A two-helix minibinder against a Bacillales single-stranded DNA-binding protein

The starting design is a 70-residue minibinder that lays two helices against a single-stranded DNA-binding protein from Bacillales. All structures and outcomes here come from a model, and no effect on binding has been measured.

Target: MFNNVTLVGRFTRDPELTYTKDGTAVCNFTLAVQRSFRNMHGDIDADFIPVTVWRKQAENTSLYCHKGALVGVTGRINTRIYENKDQKRVQMVEVNADQVRFLKLNGSSETSRTPVNREEKPLTPVHPSESAAMTKTT

Starting design: ALLTLLIISARASIRIIERTYRILKRITRRTIRRLNRRRNRRTTRRVERTYIKIVRILWSTRITLSSLIA

Predicted complex (target, then binder):
Amino acid sequence: MFNNVTLVGRFTRDPELTYTKDGTAVCNFTLAVQRSFRNMHGDIDADFIPVTVWRKQAENTSLYCHKGALVGVTGRINTRIYENKDQKRVQMVEVNADQVRFLKLNGSSETSRTPVNREEKPLTPVHPSESAAMTKTT
Amino acid sequence: ALLTLLIISARASIRIIERTYRILKRITRRTIRRLNRRRNRRTTRRVERTYIKIVRILWSTRITLSSLIA
């Protein structure tokens, strides 16, 4: 049956890599997915979607993504029901990701992209103050 | 008294492991960015594999210590 979801959102915190007892890599995280437009008051609400990714993609996601990184996710919706400590039924909805695509890795500065190899670097990146700033701030 | 010291030590060790993971992740990301600027893909892949091996060890140790104090 059809069960497919596509999300674009940002990490609410740094994703962490964990492992199952069998040694399978897994990364559980929450995406903040904003609505497509703002209301008349300029407010945009966000939905917070729990996502699980496995194996190689868990490793890559946890390594490369930070809080606030923008990613695209494709996968399927799963529901889970479990009892909490008070013996109450709790239903959780989560996305089981098939693919995570990194759209914007906002890791170290306010810029959307790291200036990795876009242009030739200066011989020394900066005067002493900018060198100190690179050492000090990051 | 000995059991109490072991539990305190295990909890401290878990905190150290969690901090080590965060530091390792930050350093690994910086290293990969530099390697990508130099287009050194072979070393980048080696760094990625080494990082994953270390993280697996840290996670296994953390789980073992958590079981000990549970």
């Amino acid at each position: 049956m059809f069960n497919n979801v596509t999300l674009v959102g940002r990490f609410t915190r740094d994703p962490e890599l964990t492992y199952t007892k069998d040694g399978t890599a897994v990364c559980n995280f929450t995406l903040a997915v904003q609505r497509s437009f703002r209301n008349m008051h300029g407010d945009i609400d966000a939905d917070f979607i729990p996502v699980t990714v496995w194996r190689k993609q868990a490793e890559n996601t946890s390594l490369y993504c930070h809080k606030g990184a923008l990613v695209g996710v494709t996968g399927r919706i799963n529901t889970r029901i479990y009892e909490n400590k008070d013996q109450k039924r709790v239903q959780m909805v989560e996305v089981n990701a098939d693919q995570v695509r990194f759209l914007k890795l906002n890791g170290s500065s306010e810029t959307s992209r790291t200036p990795v190899n876009r242009e030739e670097k200066p011989l020394t990146p900066v005067h002493p103050s900018e060198s100190a700033a690179m050492t000090k701030t990051t | 008294a000995l059991l109490t010291l072991l539990i305190i030590s295990a909890r401290a060790s878990i905190r150290i492991i969690e901090r080590t993971y965060r530091i390792l992740k930050r350093i690994t990301r910086r290293t990969i960015r530099r390697l990508n600027r130099r287009r050194n893909r072979r070393t980048t892949r080696r760094v990625e594999r080494t990082y994953i091996k270390i993280v697996r060890i840290l996670w296994s140790t953390r789980i073992t210590l958590s079981s000990l104090i549970a």

The binder's first helix runs along a short target helix, with Thr28, Arg29 and Ile32 meeting the target's Leu63 and Tyr64. Its second helix touches the same pair and extends to the target's Thr18 and Tyr19 on a nearby strand. Each trial changes the parent, meaning the best design so far, and is compared with it. Changed residues always belong to the binder, and the residues they contact belong to the target.

We begin with I32Y+R37M+R56W. In the first helix, Ile32 packs against the target's Tyr64 and Arg37 grazes Val116; in the second, Arg56 lies on Tyr19 and hydrogen-bonds to the Gly23 backbone. This variant's predicted binding is far weaker than the parent's. The model cannot place it with confidence, so there are no new contacts to read. Large rings may crowd positions 32 and 56, but no single change can be blamed.

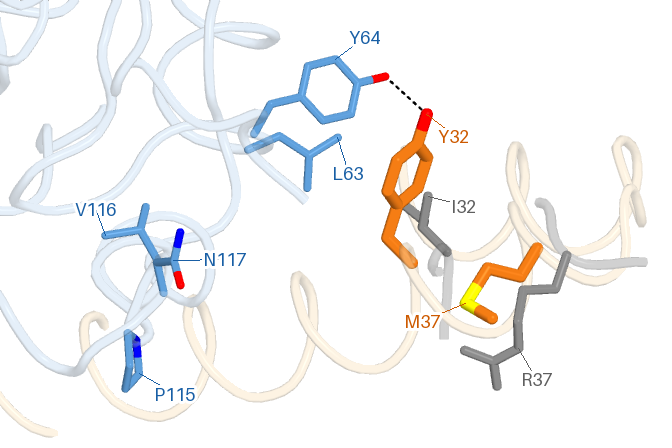
I32Y and R37M near the target's Leu63, Tyr64 and Val116, with old side chains in gray, new ones in orange and target residues in blue. Only one of the repeated predictions is pictured each time, with dashes for its possible hydrogen bonds; the text follows the consensus of the predictions, so the two can differ.

K25R+R29Q+R30Q alters the first helix. Lys25 hydrogen-bonds to the backbone of the target's Pro15 and Ser62. Arg29 bonds to the backbone at Ser62, Leu63 and Cys65 and rests on Leu63 and His66, while Arg30 has no steady partner. Binding, as modelled, probably stays about the same. Arg25 forms a salt bridge with Asp14 and backbone bonds to Ser62 and Cys65, Gln29 holds only Leu63, and Gln30 stays free. Gains and losses may cancel, and the parent is kept.

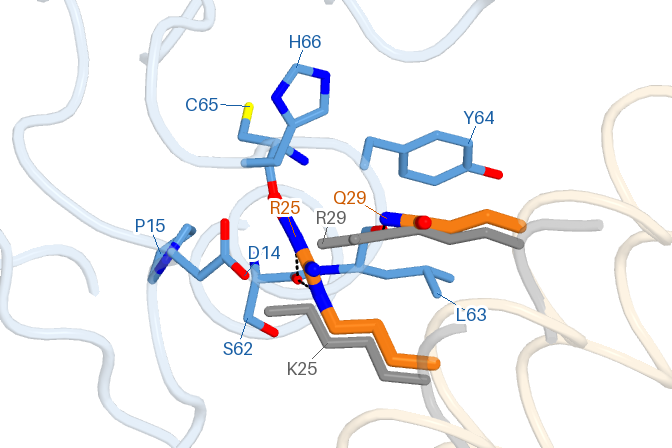
K25R and R29Q beside the target's Asp14, Pro15 and Ser62 through His66.

R39K changes an arginine in the binder's loop that makes no lasting target contact. Following this change, the binder is predicted to bind about as strongly as before. The lysine is just as unengaged, although the binder's Lys25 gains a bond to the Cys65 backbone. Keeping the same charge away from the interface plausibly matters little.

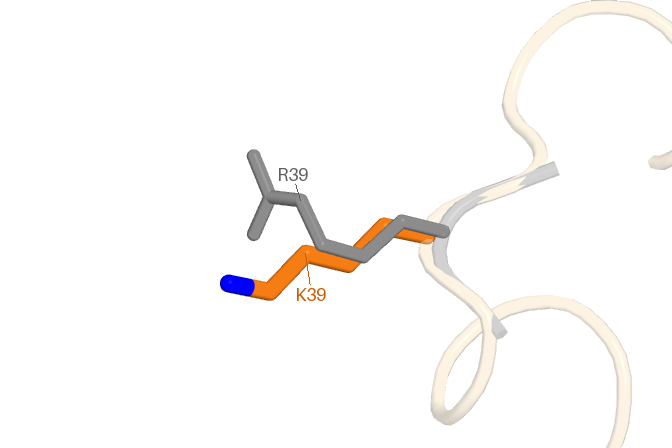
R39K, with the parent laid onto the new pose and no target residue near enough to draw.

Y21W+R39Q+R56A combines that loop position with two interface sites. Tyr21, in the first helix, packs on the target's Glu16 and bonds to the Leu17 backbone, and Arg56 spans Tyr19 and Gly23. The computed call is weakened binding, and no reliable pose emerges. Tryptophan lacks tyrosine's hydroxyl and alanine lacks arginine's reach, so either could contribute.

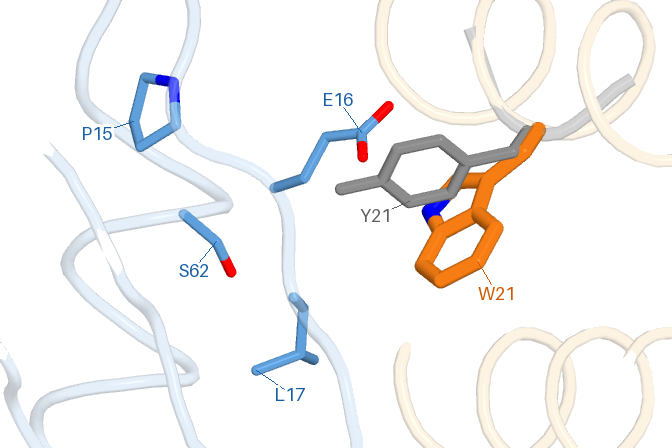
Y21W on the parent's pose, near the target's Pro15, Glu16, Leu17 and Ser62.

Y51F removes the hydroxyl from a second-helix tyrosine that rests on the target's Leu63. Predicted binding strength seems lower than the parent's. Phenylalanine still rests on Leu63, so the contacts do not explain the loss.

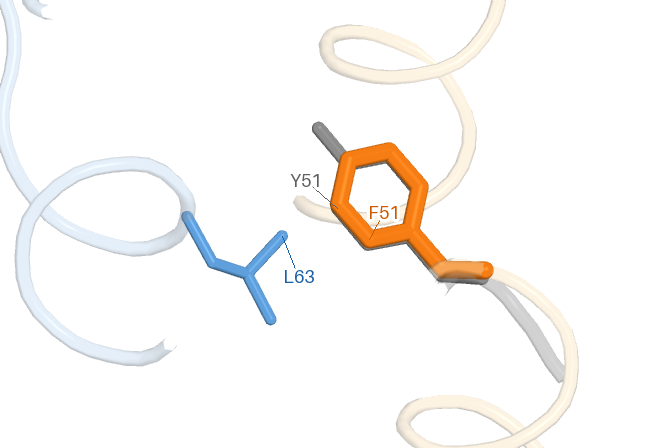
Y51F next to the target's Leu63.

N36Q lengthens a first-helix asparagine that has no steady hold on the target. Here the modelled binding is stronger than the parent's. Gln36 just brushes the target's Tyr64. The extra methylene may bring the amide within reach of that ring, though so light a touch is a thin explanation. N36Q is carried forward.

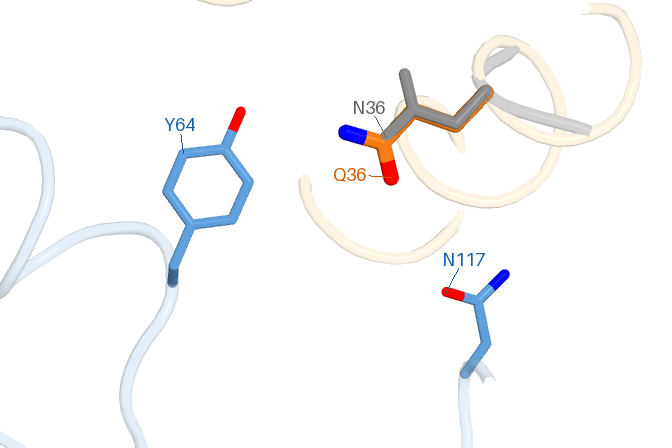
N36Q near the target's Tyr64 and Asn117, with the parent laid onto the new pose.

W59Y changes the second-helix tryptophan that lies on the target's Thr18 and Tyr19. For this variant, predicted binding probably improves. The pose shifts, and the tyrosine keeps that packing while adding a hydrogen bond to the Tyr19 backbone. A smaller ring with a hydroxyl may fit the strand's exposed polar groups better. W59Y joins N36Q in the parent.

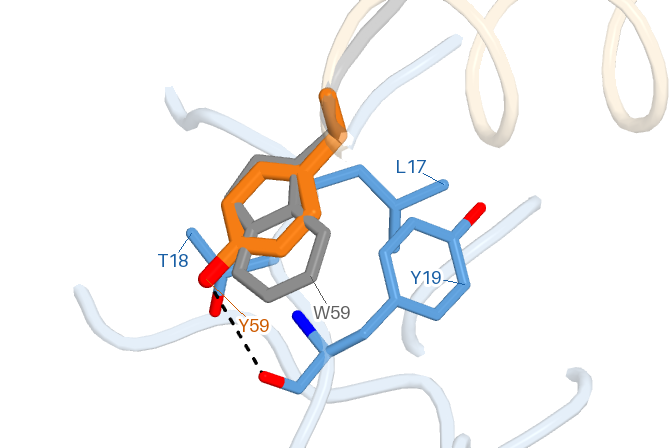
W59Y by the target's Leu17, Thr18 and Tyr19, with the parent laid onto the new pose.

R33L replaces a first-helix arginine that has no regular target partner. After this change, the binder is expected to bind about as well as before. Leu33 only skims Thr111 and Ser112, the pose moves, and the binder's Arg29 loses its bond to the Cys65 backbone. The leucine seems to find little to pack against, and the change is not kept.

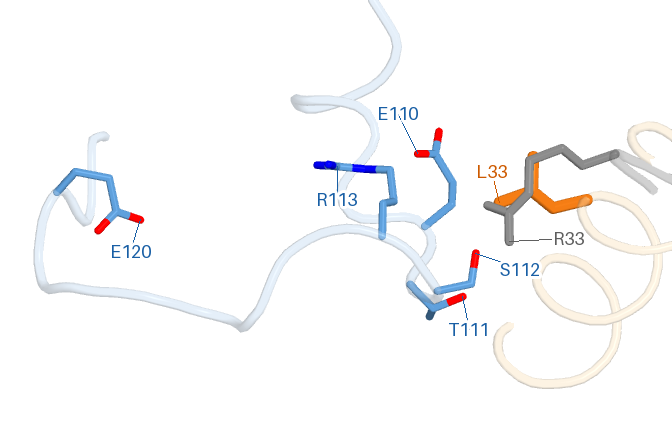
R33L near the target's Glu110, Thr111, Ser112 and Arg113.

I32V+R33L+I52F pairs that leucine with changes in both helices. Ile32 sits on the target's Tyr64, Arg33 is free, and Ile52 packs against Glu59. The model's call is improved binding. In a shifted pose, Phe52 spans Leu17, Glu59 and Leu63, while Val32 and Leu33 both meet Tyr64. The binder's Gln36 now packs on and hydrogen-bonds to Tyr64, and its Arg29 trades Leu63 and Cys65 for the Tyr64 backbone.

Fuller burial of the target's hydrophobic side chains is a likely reason. R33L alone made no clear difference, so the gain appears to need at least one of its companions, but their shares cannot be separated. All three enter the parent.

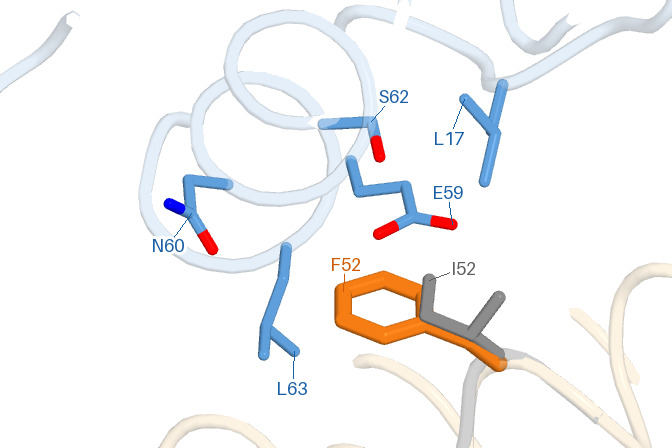
I52F among the target's Leu17, Glu59 and Leu63, with the parent laid onto the new pose.

Y21M+E48D+Y51K changes Tyr21, which lies on the target's Glu16, and two second-helix residues: Glu48, which hydrogen-bonds to Tyr64, and Tyr51, which covers Leu63. Computed binding strength seems far lower than the parent's, and the model settles on no trustworthy pose. Aspartate may be too short to reach Tyr64, and lysine puts a charge beside a hydrophobic residue, but the changes are not tested apart.

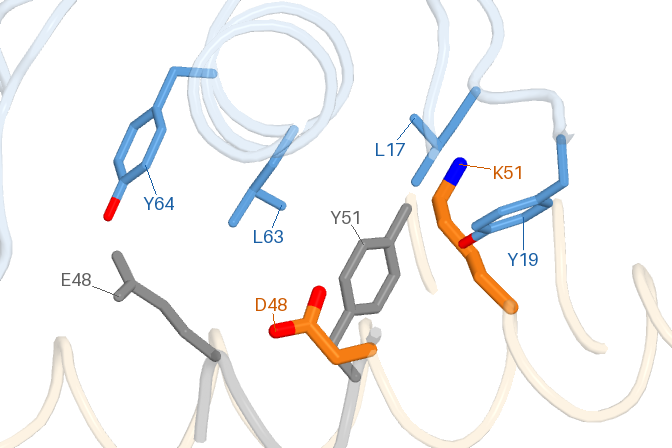
E48D and Y51K on the parent's pose, with the target's Leu17, Tyr19, Leu63 and Tyr64.

R29S shortens the arginine that now lies on the target's Tyr64 and bonds to the backbone of Tyr64 and Leu105. This variant's predicted binding is on par with the parent's. Ser29 simply touches Leu63, while the binder's Tyr21 regains its bond to the Leu17 backbone and its Lys25 settles against His66. The arginine's contacts look dispensable, perhaps because neighbors compensate. The parent keeps Arg29.

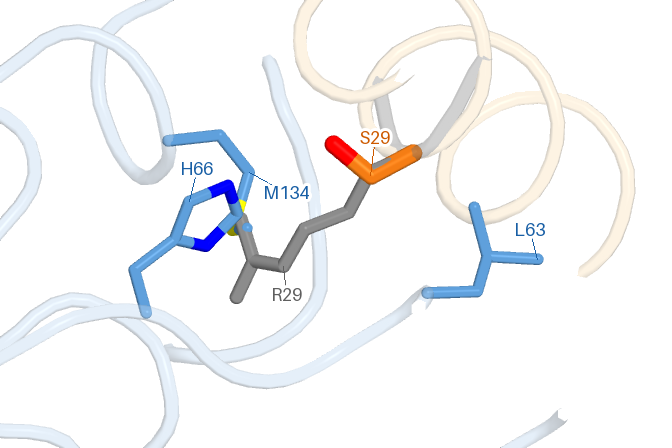
R29S near the target's Leu63, His66 and Met134, with the parent laid onto the new pose.

Y59M replaces the tyrosine that covers the target's Thr18 and Tyr19 and bonds to the Tyr19 backbone. Modelled binding probably persists unchanged. Methionine packs on Glu16 and Tyr19 without that bond, and the binder's Tyr21 again reaches the Leu17 backbone. Flexible packing can apparently stand in here, so the tyrosine's hydrogen bond is not essential.

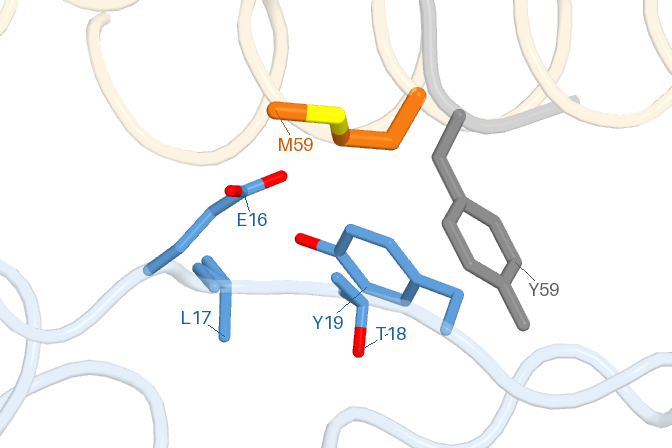
Y59M along the target's Glu16, Leu17, Thr18 and Tyr19.

R62K swaps a second-helix arginine that forms a salt bridge with the target's Glu16. With lysine, the binder is predicted to bind about as strongly as before. Lys62 makes no steady contact, which suggests the bridge adds little, as is common for charge pairs exposed to water.

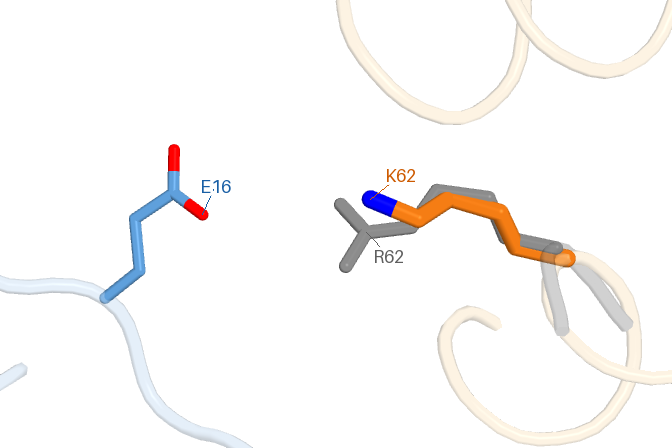
R62K and the target's Glu16.

R41H changes an arginine early in the second helix that has no consistent target contact. The predicted call is unchanged binding. The pose shifts, but histidine finds no partner either, as expected for a position outside the interface.

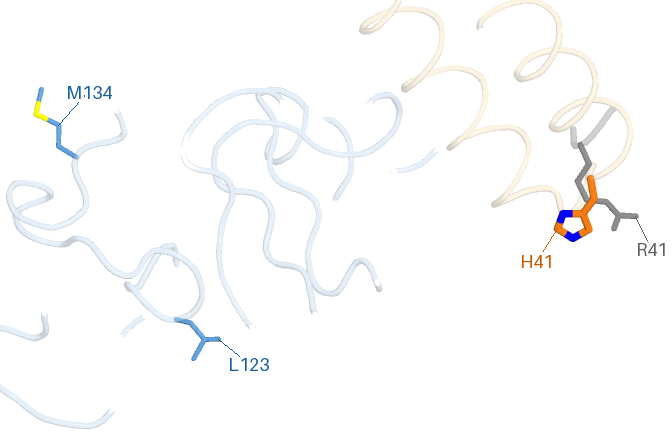
R41H with the target's Leu123 and Met134.

R29K+F52Y+Y59L touches three parts of the interface. Arg29 holds the target's Tyr64 and Leu105, Phe52 spans Leu17, Glu59 and Leu63, and Tyr59 lies along Thr18 and Tyr19. Binding strength in the model seems far lower than the parent's. The pose shifts, and Tyr52 leaves Leu17 and hydrogen-bonds to Asn60. Lys29 keeps Tyr64 but not Leu105, and Leu59 packs on Leu17 and Tyr19 with no backbone bond. The binder's Lys25 loses its bonds to Pro15 and Cys65, and its Glu48 packs on Tyr64 in place of Gln36.

Positions 29 and 59 each tolerated a different replacement, so the new hydroxyl at 52 is a reasonable suspect, though it is never tried alone.

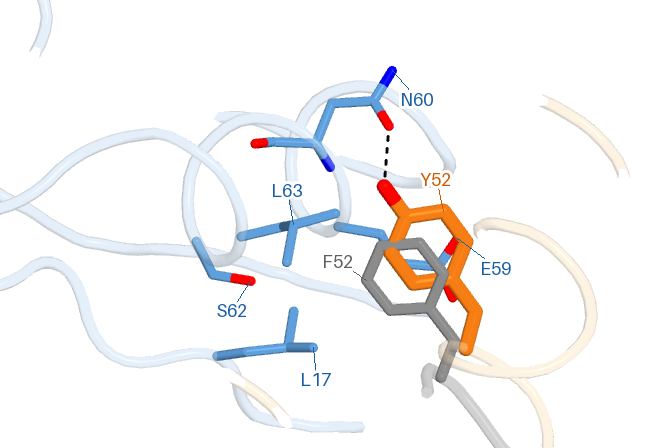
F52Y among the target's Leu17, Glu59, Asn60, Ser62 and Leu63.

I17V+V32I+F52R alters the first helix's Ile17, which has no steady contact, Val32 on the target's Tyr64, and Phe52 in its hydrophobic site. The predicted binding of this variant is far weaker than the parent's. Val17 stays free and Ile32 still meets Tyr64, but Arg52 abandons Leu17 and Leu63 to lie by Lys56 and form a salt bridge with Glu59. As the pose shifts, the binder's Tyr21 and Arg29 find other hydrogen-bond partners, and its Lys25 again loses Pro15 and Cys65. A surface charge pair probably cannot replace the ring's packing, although the other changes may contribute.

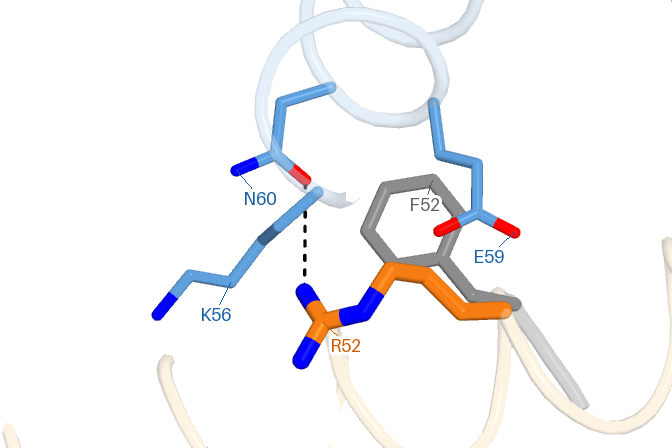
F52R by the target's Lys56, Glu59 and Asn60, with the parent laid onto the new pose.

L33K puts a charge where leucine packs on the target's Tyr64. Computed binding probably deteriorates. Lys33 turns to a salt bridge with Glu110, the binder's Arg29 slips from Tyr64 to the Leu63 backbone, and its Lys25 releases Cys65. Leucine made little difference before it reached Tyr64, but in this parent its cover of the ring seems worth more than the new bridge.

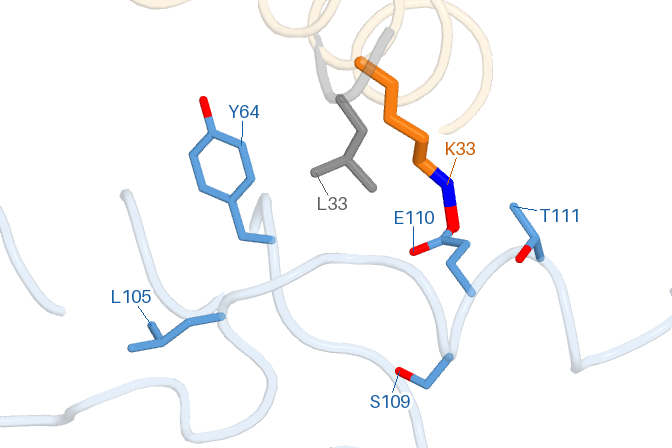
L33K with the target's Tyr64, Leu105 and Glu110.

R41L tries a hydrophobic side chain at the uncontacted Arg41. Following this change, the binder is expected to bind as strongly as before. The pose moves, but leucine, like histidine, gains no steady contact, so this position seems to matter little.

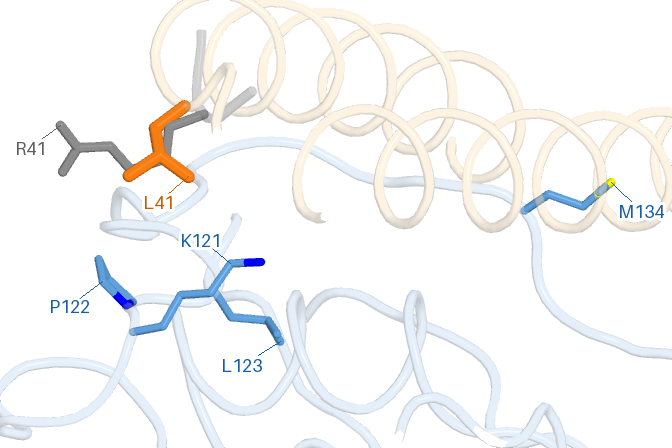
R41L with the target's Lys121, Pro122, Leu123 and Met134.

Y21R replaces the tyrosine that packs on the target's Glu16. The model calls binding essentially unchanged. Arginine only grazes Glu16, forming no salt bridge despite the opposite charges, and the binder's Lys25 loses its Pro15 bond. The ring here appears replaceable, and the parent stands.

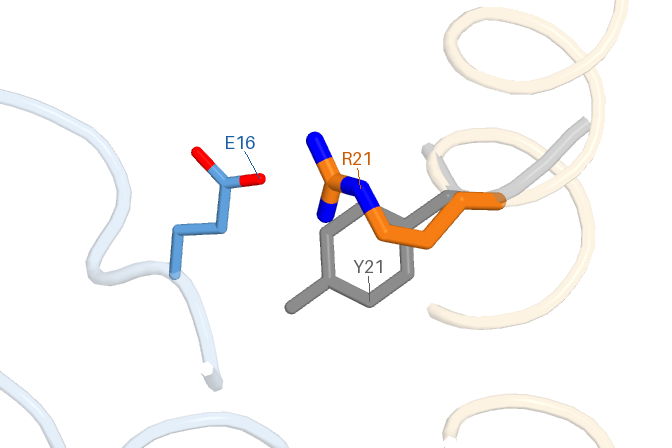
Y21R beside the target's Glu16, with the parent laid onto the new pose.

The best design overall is the one produced by I32V+R33L+I52F, which also carries N36Q and W59Y. Its interface is modelled with confidence, and it is predicted to bind far better than the start.

Final design: ALLTLLIISARASIRIIERTYRILKRITRRTVLRLQRRRNRRTTRRVERTYFKIVRILYSTRITLSSLIA

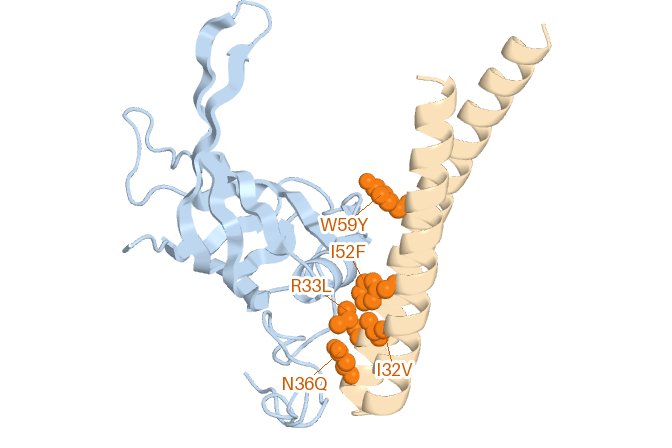
The final complex, with the target in pale blue, the binder in pale orange and the side chains that differ from the start as orange spheres.

The predictions favor a binder that covers the target's Leu17, Leu63 and Tyr64. Phenylalanine at binder position 52 bridges the two leucines, helped by Val55 on Leu17 and by Thr28 and Tyr51 on Leu63, with tyrosine preferred to phenylalanine at 51. Around the target's Tyr64, the favored arrangement is aliphatic packing from Val32 and Leu33, with the longer polar Gln36 and Glu48 supplying hydrogen bonds. On the target's Tyr19, tyrosine or methionine serves at binder position 59.

The binder's Lys25 and Arg56 hydrogen-bond to target backbone and are sensible to keep, though neither is changed alone. Positions 21, 29, 39, 41 and 62 each tolerate the single changes tried. The predictions argue against lysine at 33 and, less directly because other changes came along, against a hydroxyl or charge at 52 and lysine at 51. Above all, they discourage trading hydrophobic cover for a surface salt bridge.